# Editing a nanobody against a lipocalin-like protein from Zavarzinia

The target is a lipocalin-like domain-containing protein from Zavarzinia, possibly just one domain of it. Its binding site combines helices, strands and loops, with hydrophobic side chains bordered by charged ones.

Target sequence: MFAALGLALLASTGPASADQRVEGRWSLDVEATVAAARESGVPPEGIAQMQQELAPMAKGFFMTFKGKRLEVVAGPDTTNCDWTWGKYDIVLPSKCLDQTGKPNDLDPEREAIAMVDGRLHLLDKPSKLSLILQRQ

Starting nanobody (VHH): QVQLVESGGGLVQAGGSLRLSCAASGITFSIYTMGWYRQAPGKERELVAGILSLFGITYYADSVKGRFTISRDNAKNTVYLQMNSLKPEDTAVYYCAATLSGSVAEYYWGQGTQVTVSS

The two are predicted to dock like this:
Amino acid sequence: MFAALGLALLASTGPASADQRVEGRWSLDVEATVAAARESGVPPEGIAQMQQELAPMAKGFFMTFKGKRLEVVAGPDTTNCDWTWGKYDIVLPSKCLDQTGKPNDLDPEREAIAMVDGRLHLLDKPSKLSLILQRQ
Amino acid sequence: QVQLVESGGGLVQAGGSLRLSCAASGITFSIYTMGWYRQAPGKERELVAGILSLFGITYYADSVKGRFTISRDNAKNTVYLQMNSLKPEDTAVYYCAATLSGSVAEYYWGQGTQVTVSS
């Protein structure tokens, strides 16, 4: 094959493919999540119950985008995925593995992740309720 | 229609363990959350632990964190509460609760199962 030029060509190596819209650590925005639930028609008693559950949930749930990787912490469990953009600012995780190396992929018939107005929305399709995350 | 049936309660000595089960039946919509609440005599019902279908997120009251573990078997629409290092303060009626995806924030409750922790 071709002899190398013998010159160490500088490969253009910018930062790993960080996407500035999602890069970083995202945590549950309890106030925004409650507001969205109220808008979806959840009555005051349900809102109060949801707030009781969301507070401890917020302490243990995070999503972290680092380059082409996504890590999801859900209480004691951790899942690591590849990810890419789909249509309409949807985040498409793939090849998700839990901390023991077992598959733990998103169910696209039930769940979606989308960027909406600078916040990540984790949509439960059957209920139309979302968890809303904000960047730390 | 929707029924939540708890089992696994009983009498146990402090430091012991119990495993509660809750099976859901009569469901025409998918489950959004399932979890456990408890009520001791003269006290308000309080959250113990829950699990959200979305990403399998679990959450725990501070008083049980590290001692109790919630898990689910989606094929059976069943959740479990493994209760370790039990204390007399854990004595209560434990209620299974669920919300369904088609029923915006409506909570369904089981009949409850008694857990008694003696010293």
């Amino acid at each position: 094959m071709f002899a190398a030029l013998g010159l160490a060509l500088l490969a253009s190596t910018g930062p790993a493919s960080a996407d500035q819209r999602v890069e970083g650590r995202w945590s549950l925005d309890v106030e925004a999540t409650v507001a969205a639930a109220r808008e979806s028609g959840v009555p005051p008693e349900g809102i109060a119950q949801m707030q009781q559950e969301l507070a401890p949930m917020a302490k243990g749930f995070f999503m972290t985008f680092k380059g082409k990787r996504l890590e999801v912490v859900a209480g004691p469990d951790t899942t690591n995925c590849d990810w890419t953009w789909g249509k309409y600012d949807i985040v498409l995780p793939s090849k998700c593995l839990d901390q023991t190396g077992k598959p733990n992929d998103l169910d696209p018939e039930r769940e979606a992740i989308a960027m909406v107005d600078g916040r990540l929305h984790l949509l439960d399709k059957p209920s139309k309720l979302s968890l809303i995350l904000q960047r730390q | 229609q929707v029924q939540l049936v708890e089992s696994g309660g009983g009498l146990v000595q402090a430091g012991g363990s119990l495993r509660l089960s809750c099976a859901a039946s009569g469901i025409t919509f998918s489950i959004y959350t399932m979890g456990w609440y408890r009520q001791a005599p003269g006290k308000e019902r309080e959250l113990v632990a829950g699990i959200l279908s979305l990403f399998g997120i679990t959450y725990y009251a501070d008083s049980v964190k590290g001692r109790f573990t919630i898990s689910r078997d989606n094929a059976k629409n069943t959740v479990y509460l493994q209760m370790n290092s039990l204390k007399p303060e854990d004595t209560a009626v434990y209620y299974c609760a669920a919300t369904l995806s088609g029923s915006v924030a409506e909570y369904y409750w089981g009949q409850g199962t008694q857990v008694t922790v003696s010293s």

Every structure and binding outcome here was computed, and none was measured. Residues are numbered sequentially along each chain, not by an antibody scheme. Edits were always made to the nanobody, each time on the baseline, meaning the best design so far.

## Design 1: S101D

Ser101 in CDR3 packed against target Pro126 and Ser127. With aspartate there, the design was a poorer predicted binder. Asp101 only grazed those residues and target Arg110, perhaps because a carboxylate prefers water to such close packing.

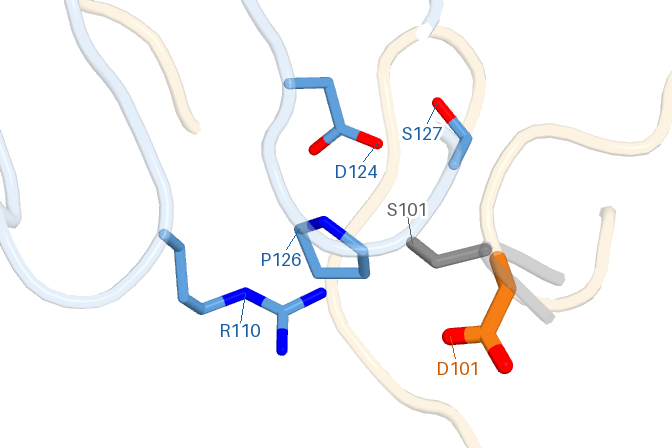
S101D near target Arg110, Pro126 and Ser127, with the old side chain gray, the new one orange and target residues blue. These views use one predicted model apiece and draw its polar contacts as dashes; the text counts only contacts that most of the models share.

## Design 2: L52G

Leu52 in CDR2 rested on target Met57 and Leu131. Glycine made a far poorer predicted binder, with no reliable docking. Deleting the side chain probably left a hydrophobic gap and loosened the loop.

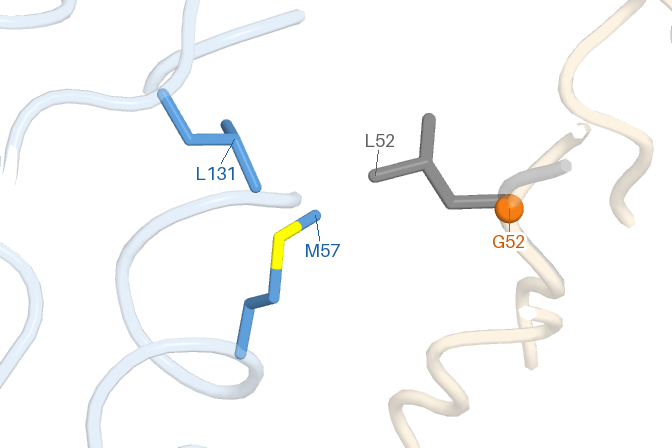
L52G laid onto the earlier pose, beside target Met57 and Leu131.

## Design 3: I31N

Ile31 in CDR1 only brushed target Arg110. The asparagine variant was a far poorer predicted binder and found no convincing placement. So faint a contact cannot explain that, though isoleucine may have supported the loop's shape.

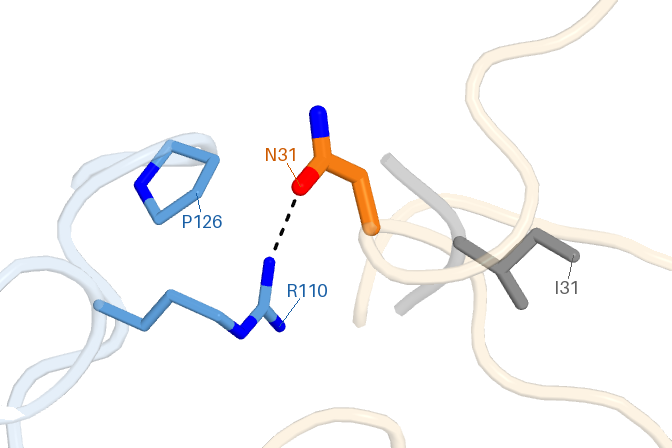
I31N near target Arg110 and Pro126.

## Design 4: S30Y + L52F

Ser30 in CDR1 hydrogen-bonded to target Arg110, while Leu52 contacted target Met57 and Leu131. Making both aromatic gave a far poorer predicted binder whose position was uncertain. Either ring could have crowded the interface.

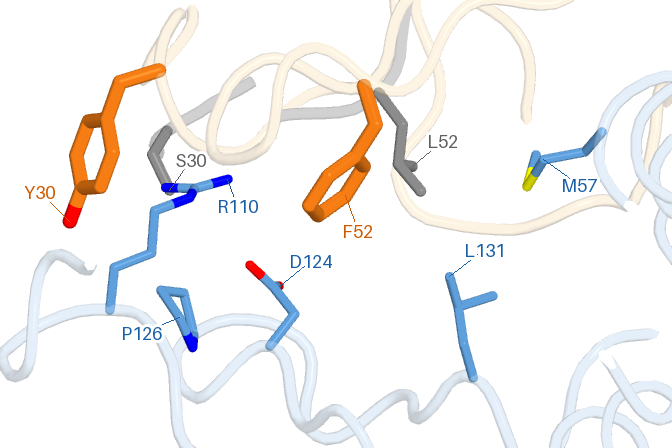
S30Y + L52F overlaid on the earlier pose, with target Met57, Arg110 and Leu131.

## Design 5: F55L

Phe55 in CDR2 packed among target Phe61, Leu106, Ile113 and Leu122, and its backbone hydrogen-bonded to target Glu111. Leucine produced a far poorer predicted binder, lacking a dependable pose. Although also hydrophobic, it probably could not fill the space as the broad, flat ring had.

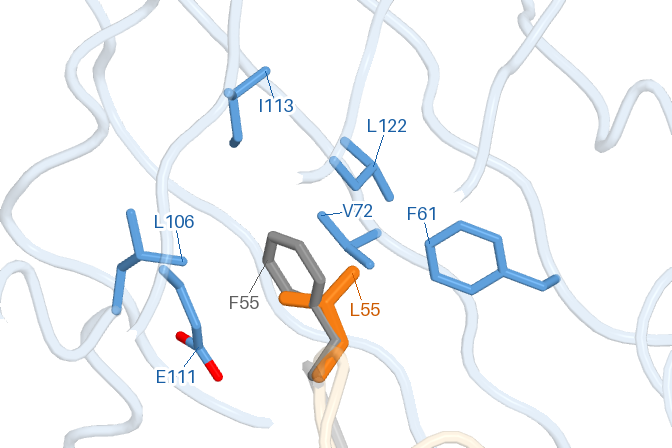
F55L placed on the earlier pose, among target Phe61, Leu106, Ile113 and Leu122.

## Design 6: S103N + Y107K

In CDR3, Ser103 had no lasting target contact, while Tyr107 lay against target Gln49 and hydrogen-bonded to target Glu53. This pair made a far poorer predicted binder that could not be docked reliably. Lysine might have complemented the glutamate's charge, but it lacks the ring's packing surface. That loss is the likelier cause, though neither edit was tested alone.

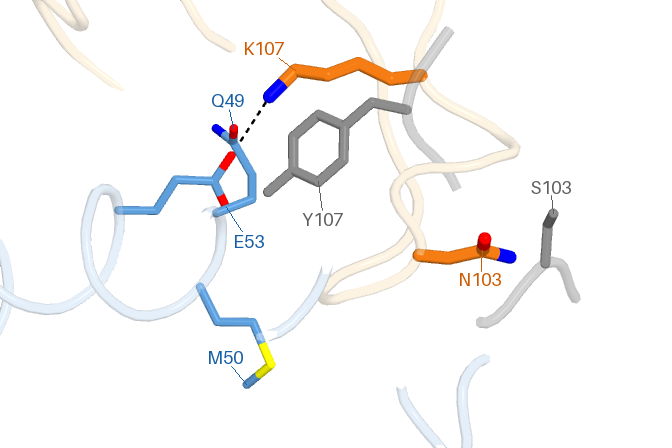
S103N + Y107K with target Gln49, Met50 and Glu53.

## Design 7: S30T

Ser30 offered a hydrogen bond to target Arg110. Threonine gave a better predicted binder and became the baseline. Thr30 packed against Arg110 instead, while framework Leu47 lost its packing on target Gln52. The extra methyl group may have suited the arginine's aliphatic stem.

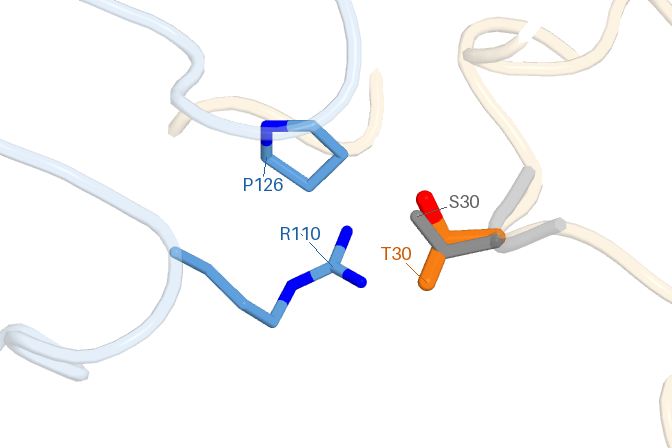
S30T beside target Arg110 and Pro126.

## Design 8: L52Y

Leu52 sat against target Met57 and Leu131. With tyrosine, the nanobody was a far poorer predicted binder and had no settled pose. Together with the glycine result, this suggests a space that needs filling but cannot take a large ring.

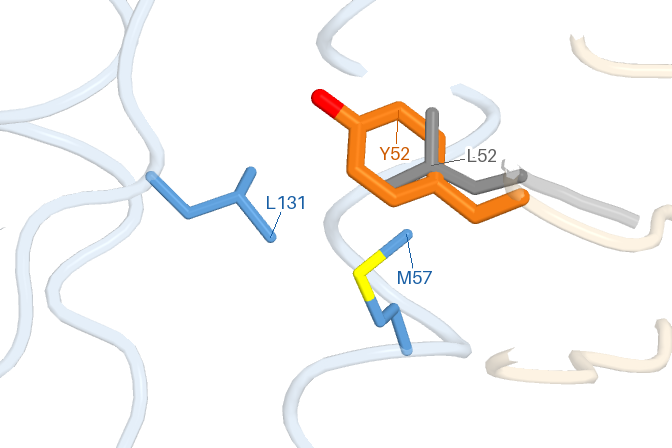
L52Y beside target Met57 and Leu131.

## Design 9: Y59R + Y107Q

Tyr59 in CDR2 covered target Glu53, Pro56 and Met57, and Tyr107 engaged target Gln49 and Glu53. Replacing both yielded a far poorer predicted binder, with no trustworthy complex. Flexible polar chains probably could not reproduce the rings' packing along this helix, but the two effects cannot be separated.

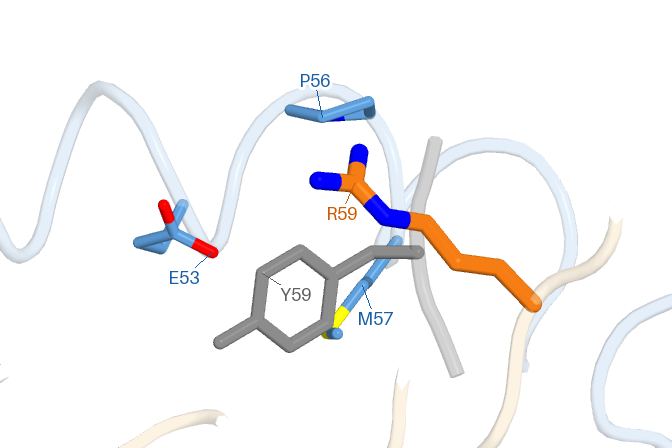
Y59R with target Glu53, Pro56 and Met57.

## Design 10: L54I

Leu54 in CDR2 touched target Glu111, Leu122, Asp124 and Leu131. Its isomer made a poorer predicted binder. Ile54 kept Glu111 and Leu122, reached target Leu106 and formed a backbone hydrogen bond to Glu111, but lost Asp124 and Leu131. Elsewhere, nanobody Leu47 and Ile57 gained contacts, while Tyr32 and Ala105 lost some. Branching closer to the backbone may have shifted how the nanobody sat.

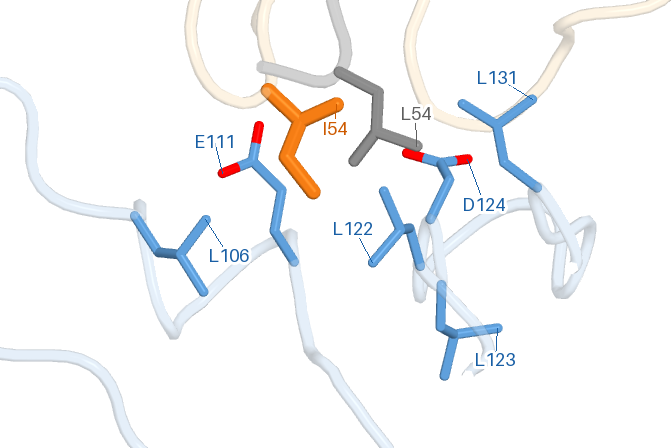
L54I among target Leu106, Glu111, Leu122, Asp124 and Leu131.

## Design 11: F29D

Phe29 in CDR1 made no consistent contact with the target. The aspartate design was a better predicted binder and took over as the baseline. Asp29 made no steady contact either, so the interface does not explain the gain. An effect on loop conformation is possible.

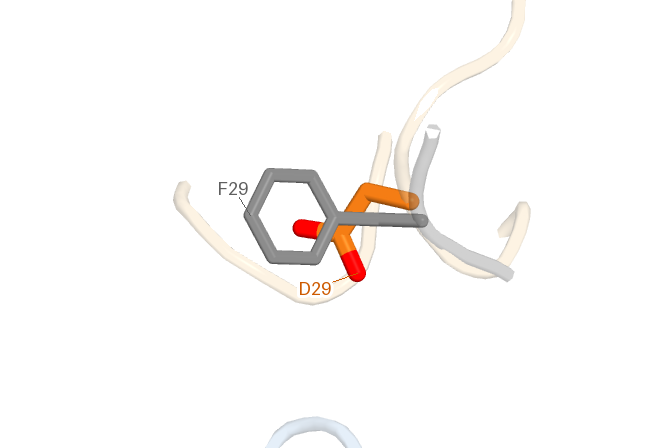
F29D, with no target residue close enough to draw.

## Design 12: L54W + Y59L

Leu54 now packed on target Glu111, Leu122, Leu123, Asp124 and Leu131, and Tyr59 on target Glu53, Pro56 and Met57. The result was a far poorer predicted binder with no credible docking. Tryptophan may have been too bulky, leucine too small to cover the helix, or both.

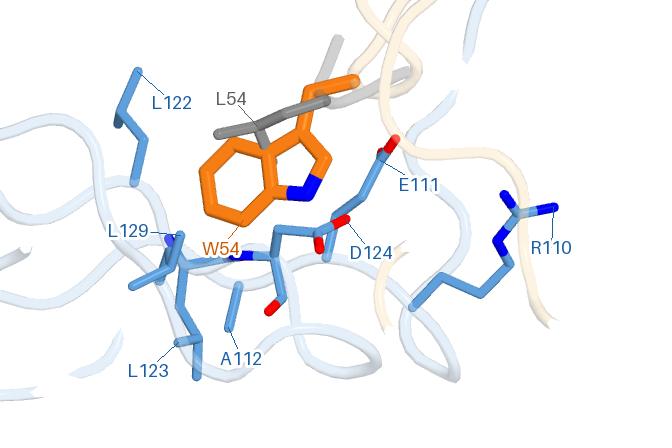
L54W superimposed on the earlier pose, near target Glu111, Leu122, Leu123 and Asp124.

## Design 13: T33I

Thr33 in CDR1 lightly touched target Glu53. Isoleucine turned the design into a far poorer predicted binder. Ile33 still only skimmed Glu53. Nanobody Tyr32 gained packing on target Leu129, but the salt bridge from framework Asp62 to target Lys59 disappeared. Swapping a hydroxyl for hydrocarbon beside a carboxylate was plausibly costly.

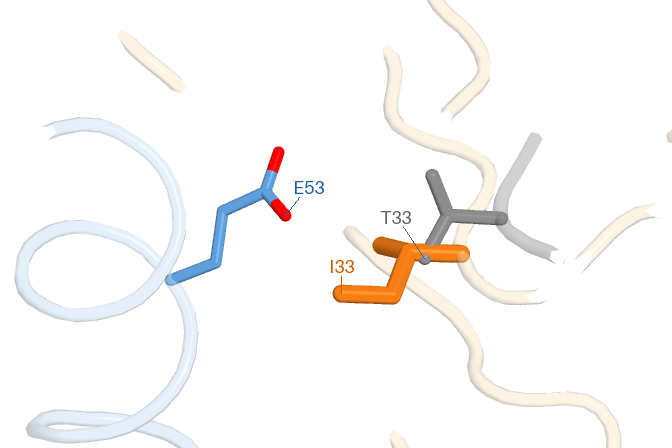
T33I beside target Glu53.

## Design 14: Y32I + S101D

Tyr32 in CDR1 leaned on target Asp124 and Ser127, and Ser101 on target Pro126 and Ser127. Together the edits gave a far poorer predicted binder. Ile32 scarcely reached the tyrosine's partners and Asp101 packed only on Pro126, although nanobody Val104 gained contact with target Val42. S101D alone had cost less on an earlier baseline, so losing the ring probably added to the damage.

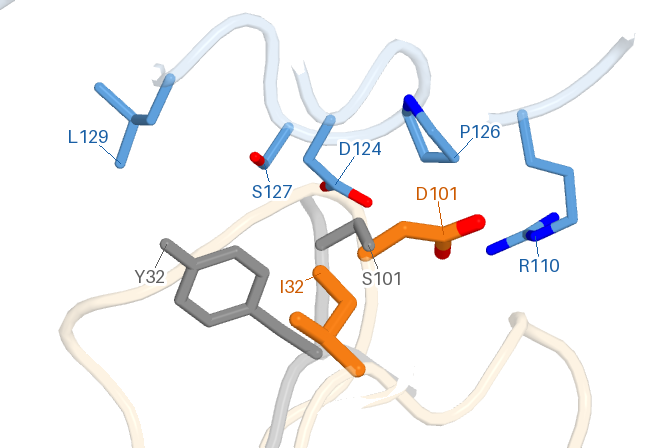
Y32I + S101D near target Asp124, Pro126 and Ser127.

## Design 15: S53F

Ser53 in CDR2 made only glancing contact with target Arg110 and Glu111. Phenylalanine left the design a comparable predicted binder, and the baseline stayed. Phe53 was just as peripheral, though nanobody Ile31 gained a backbone hydrogen bond to Arg110 and Phe55 gained packing on Glu111. The ring apparently found room but little to grip.

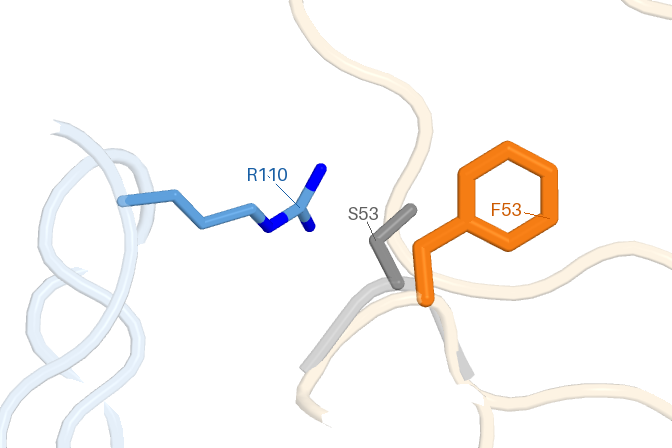
S53F near target Arg110.

## Design 16: T30S + A105G

In this baseline, Thr30 packed on target Pro126, and Ala105 in CDR3 on target Pro43. The combination was a better predicted binder and was carried forward. Ser30 recovered its hydrogen bond to target Arg110, while Gly105 only grazed target Val42, Pro43 and Gly46. Nanobody Thr33 now packed on and hydrogen-bonded to target Glu53, and Phe55 regained packing on target Phe61.

Dropping the methyl at position 105 may have let the nanobody settle more snugly. Threonine had earlier beaten serine at position 30, which hints that glycine helped, but the background had changed and neither edit was isolated here.

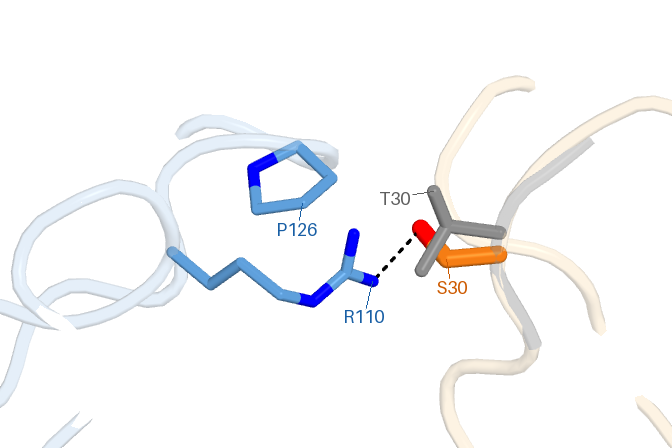
T30S beside target Arg110 and Pro126.

## Design 17: S53L + G105T

Ser53 just reached target Glu111, and Gly105 lay lightly against target Val42, Pro43 and Gly46. Enlarging both made a far poorer predicted binder. Leu53 stayed peripheral and Thr105 packed on Val42, but nanobody Thr33 lost its hold on target Glu53, as did the hydrogen bond from Tyr59. Since position 53 had tolerated phenylalanine, threonine acting as a wedge is the likelier, unproven, explanation.

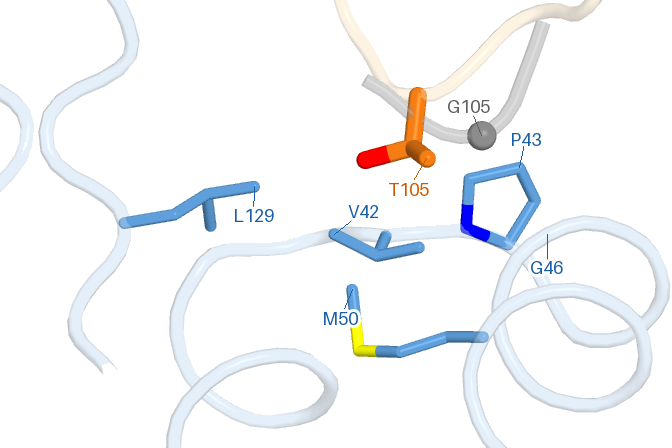
G105T near target Val42, Pro43 and Gly46.

## The best design

Design 16 came out on top, a far better predicted binder than the start, with a confidently modelled interface. It carried F29D + A105G, position 30 having returned to serine.

Final sequence: QVQLVESGGGLVQAGGSLRLSCAASGITDSIYTMGWYRQAPGKERELVAGILSLFGITYYADSVKGRFTISRDNAKNTVYLQMNSLKPEDTAVYYCAATLSGSVGEYYWGQGTQVTVSS

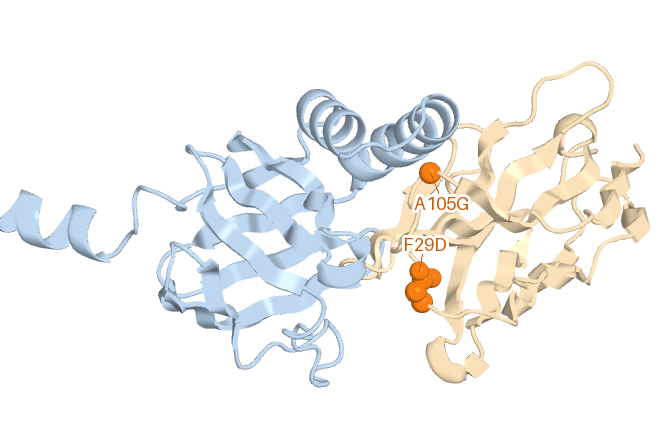
The final complex, with the target pale blue, the nanobody pale orange and side chains differing from the start as orange spheres.

## What this target wants

The predictions favored a closely fitted hydrophobic CDR2. Nanobody Leu52 covered target Met57 and Leu131, Leu54 met target Leu122 and Leu131, and Phe55 sat among target Phe61, Val72, Leu106, Ile113 and Leu122. Shape mattered, since even L54I and F55L weakened predicted binding.

Along the target helix, they favored side chains that both pack and hydrogen-bond. Nanobody Thr33, Tyr37, Tyr59 and Tyr107 all hydrogen-bonded to target Glu53, with the Asp62 salt bridge to target Lys59 nearby. Tyr37 and Asp62 were never edited, and Tyr59 and Tyr107 changed only in pairs, so their individual importance is less certain.

At the nanobody's edges, the models preferred serine or threonine at 30, isoleucine at 31, tyrosine at 32, serine at 101 and probably a very small residue at 105. Aspartate at 29 helped for unclear reasons. They argued against glycine or rings at 52, asparagine at 31, isoleucine at 33 and aspartate at 101, while extra bulk at 53 brought no predicted benefit.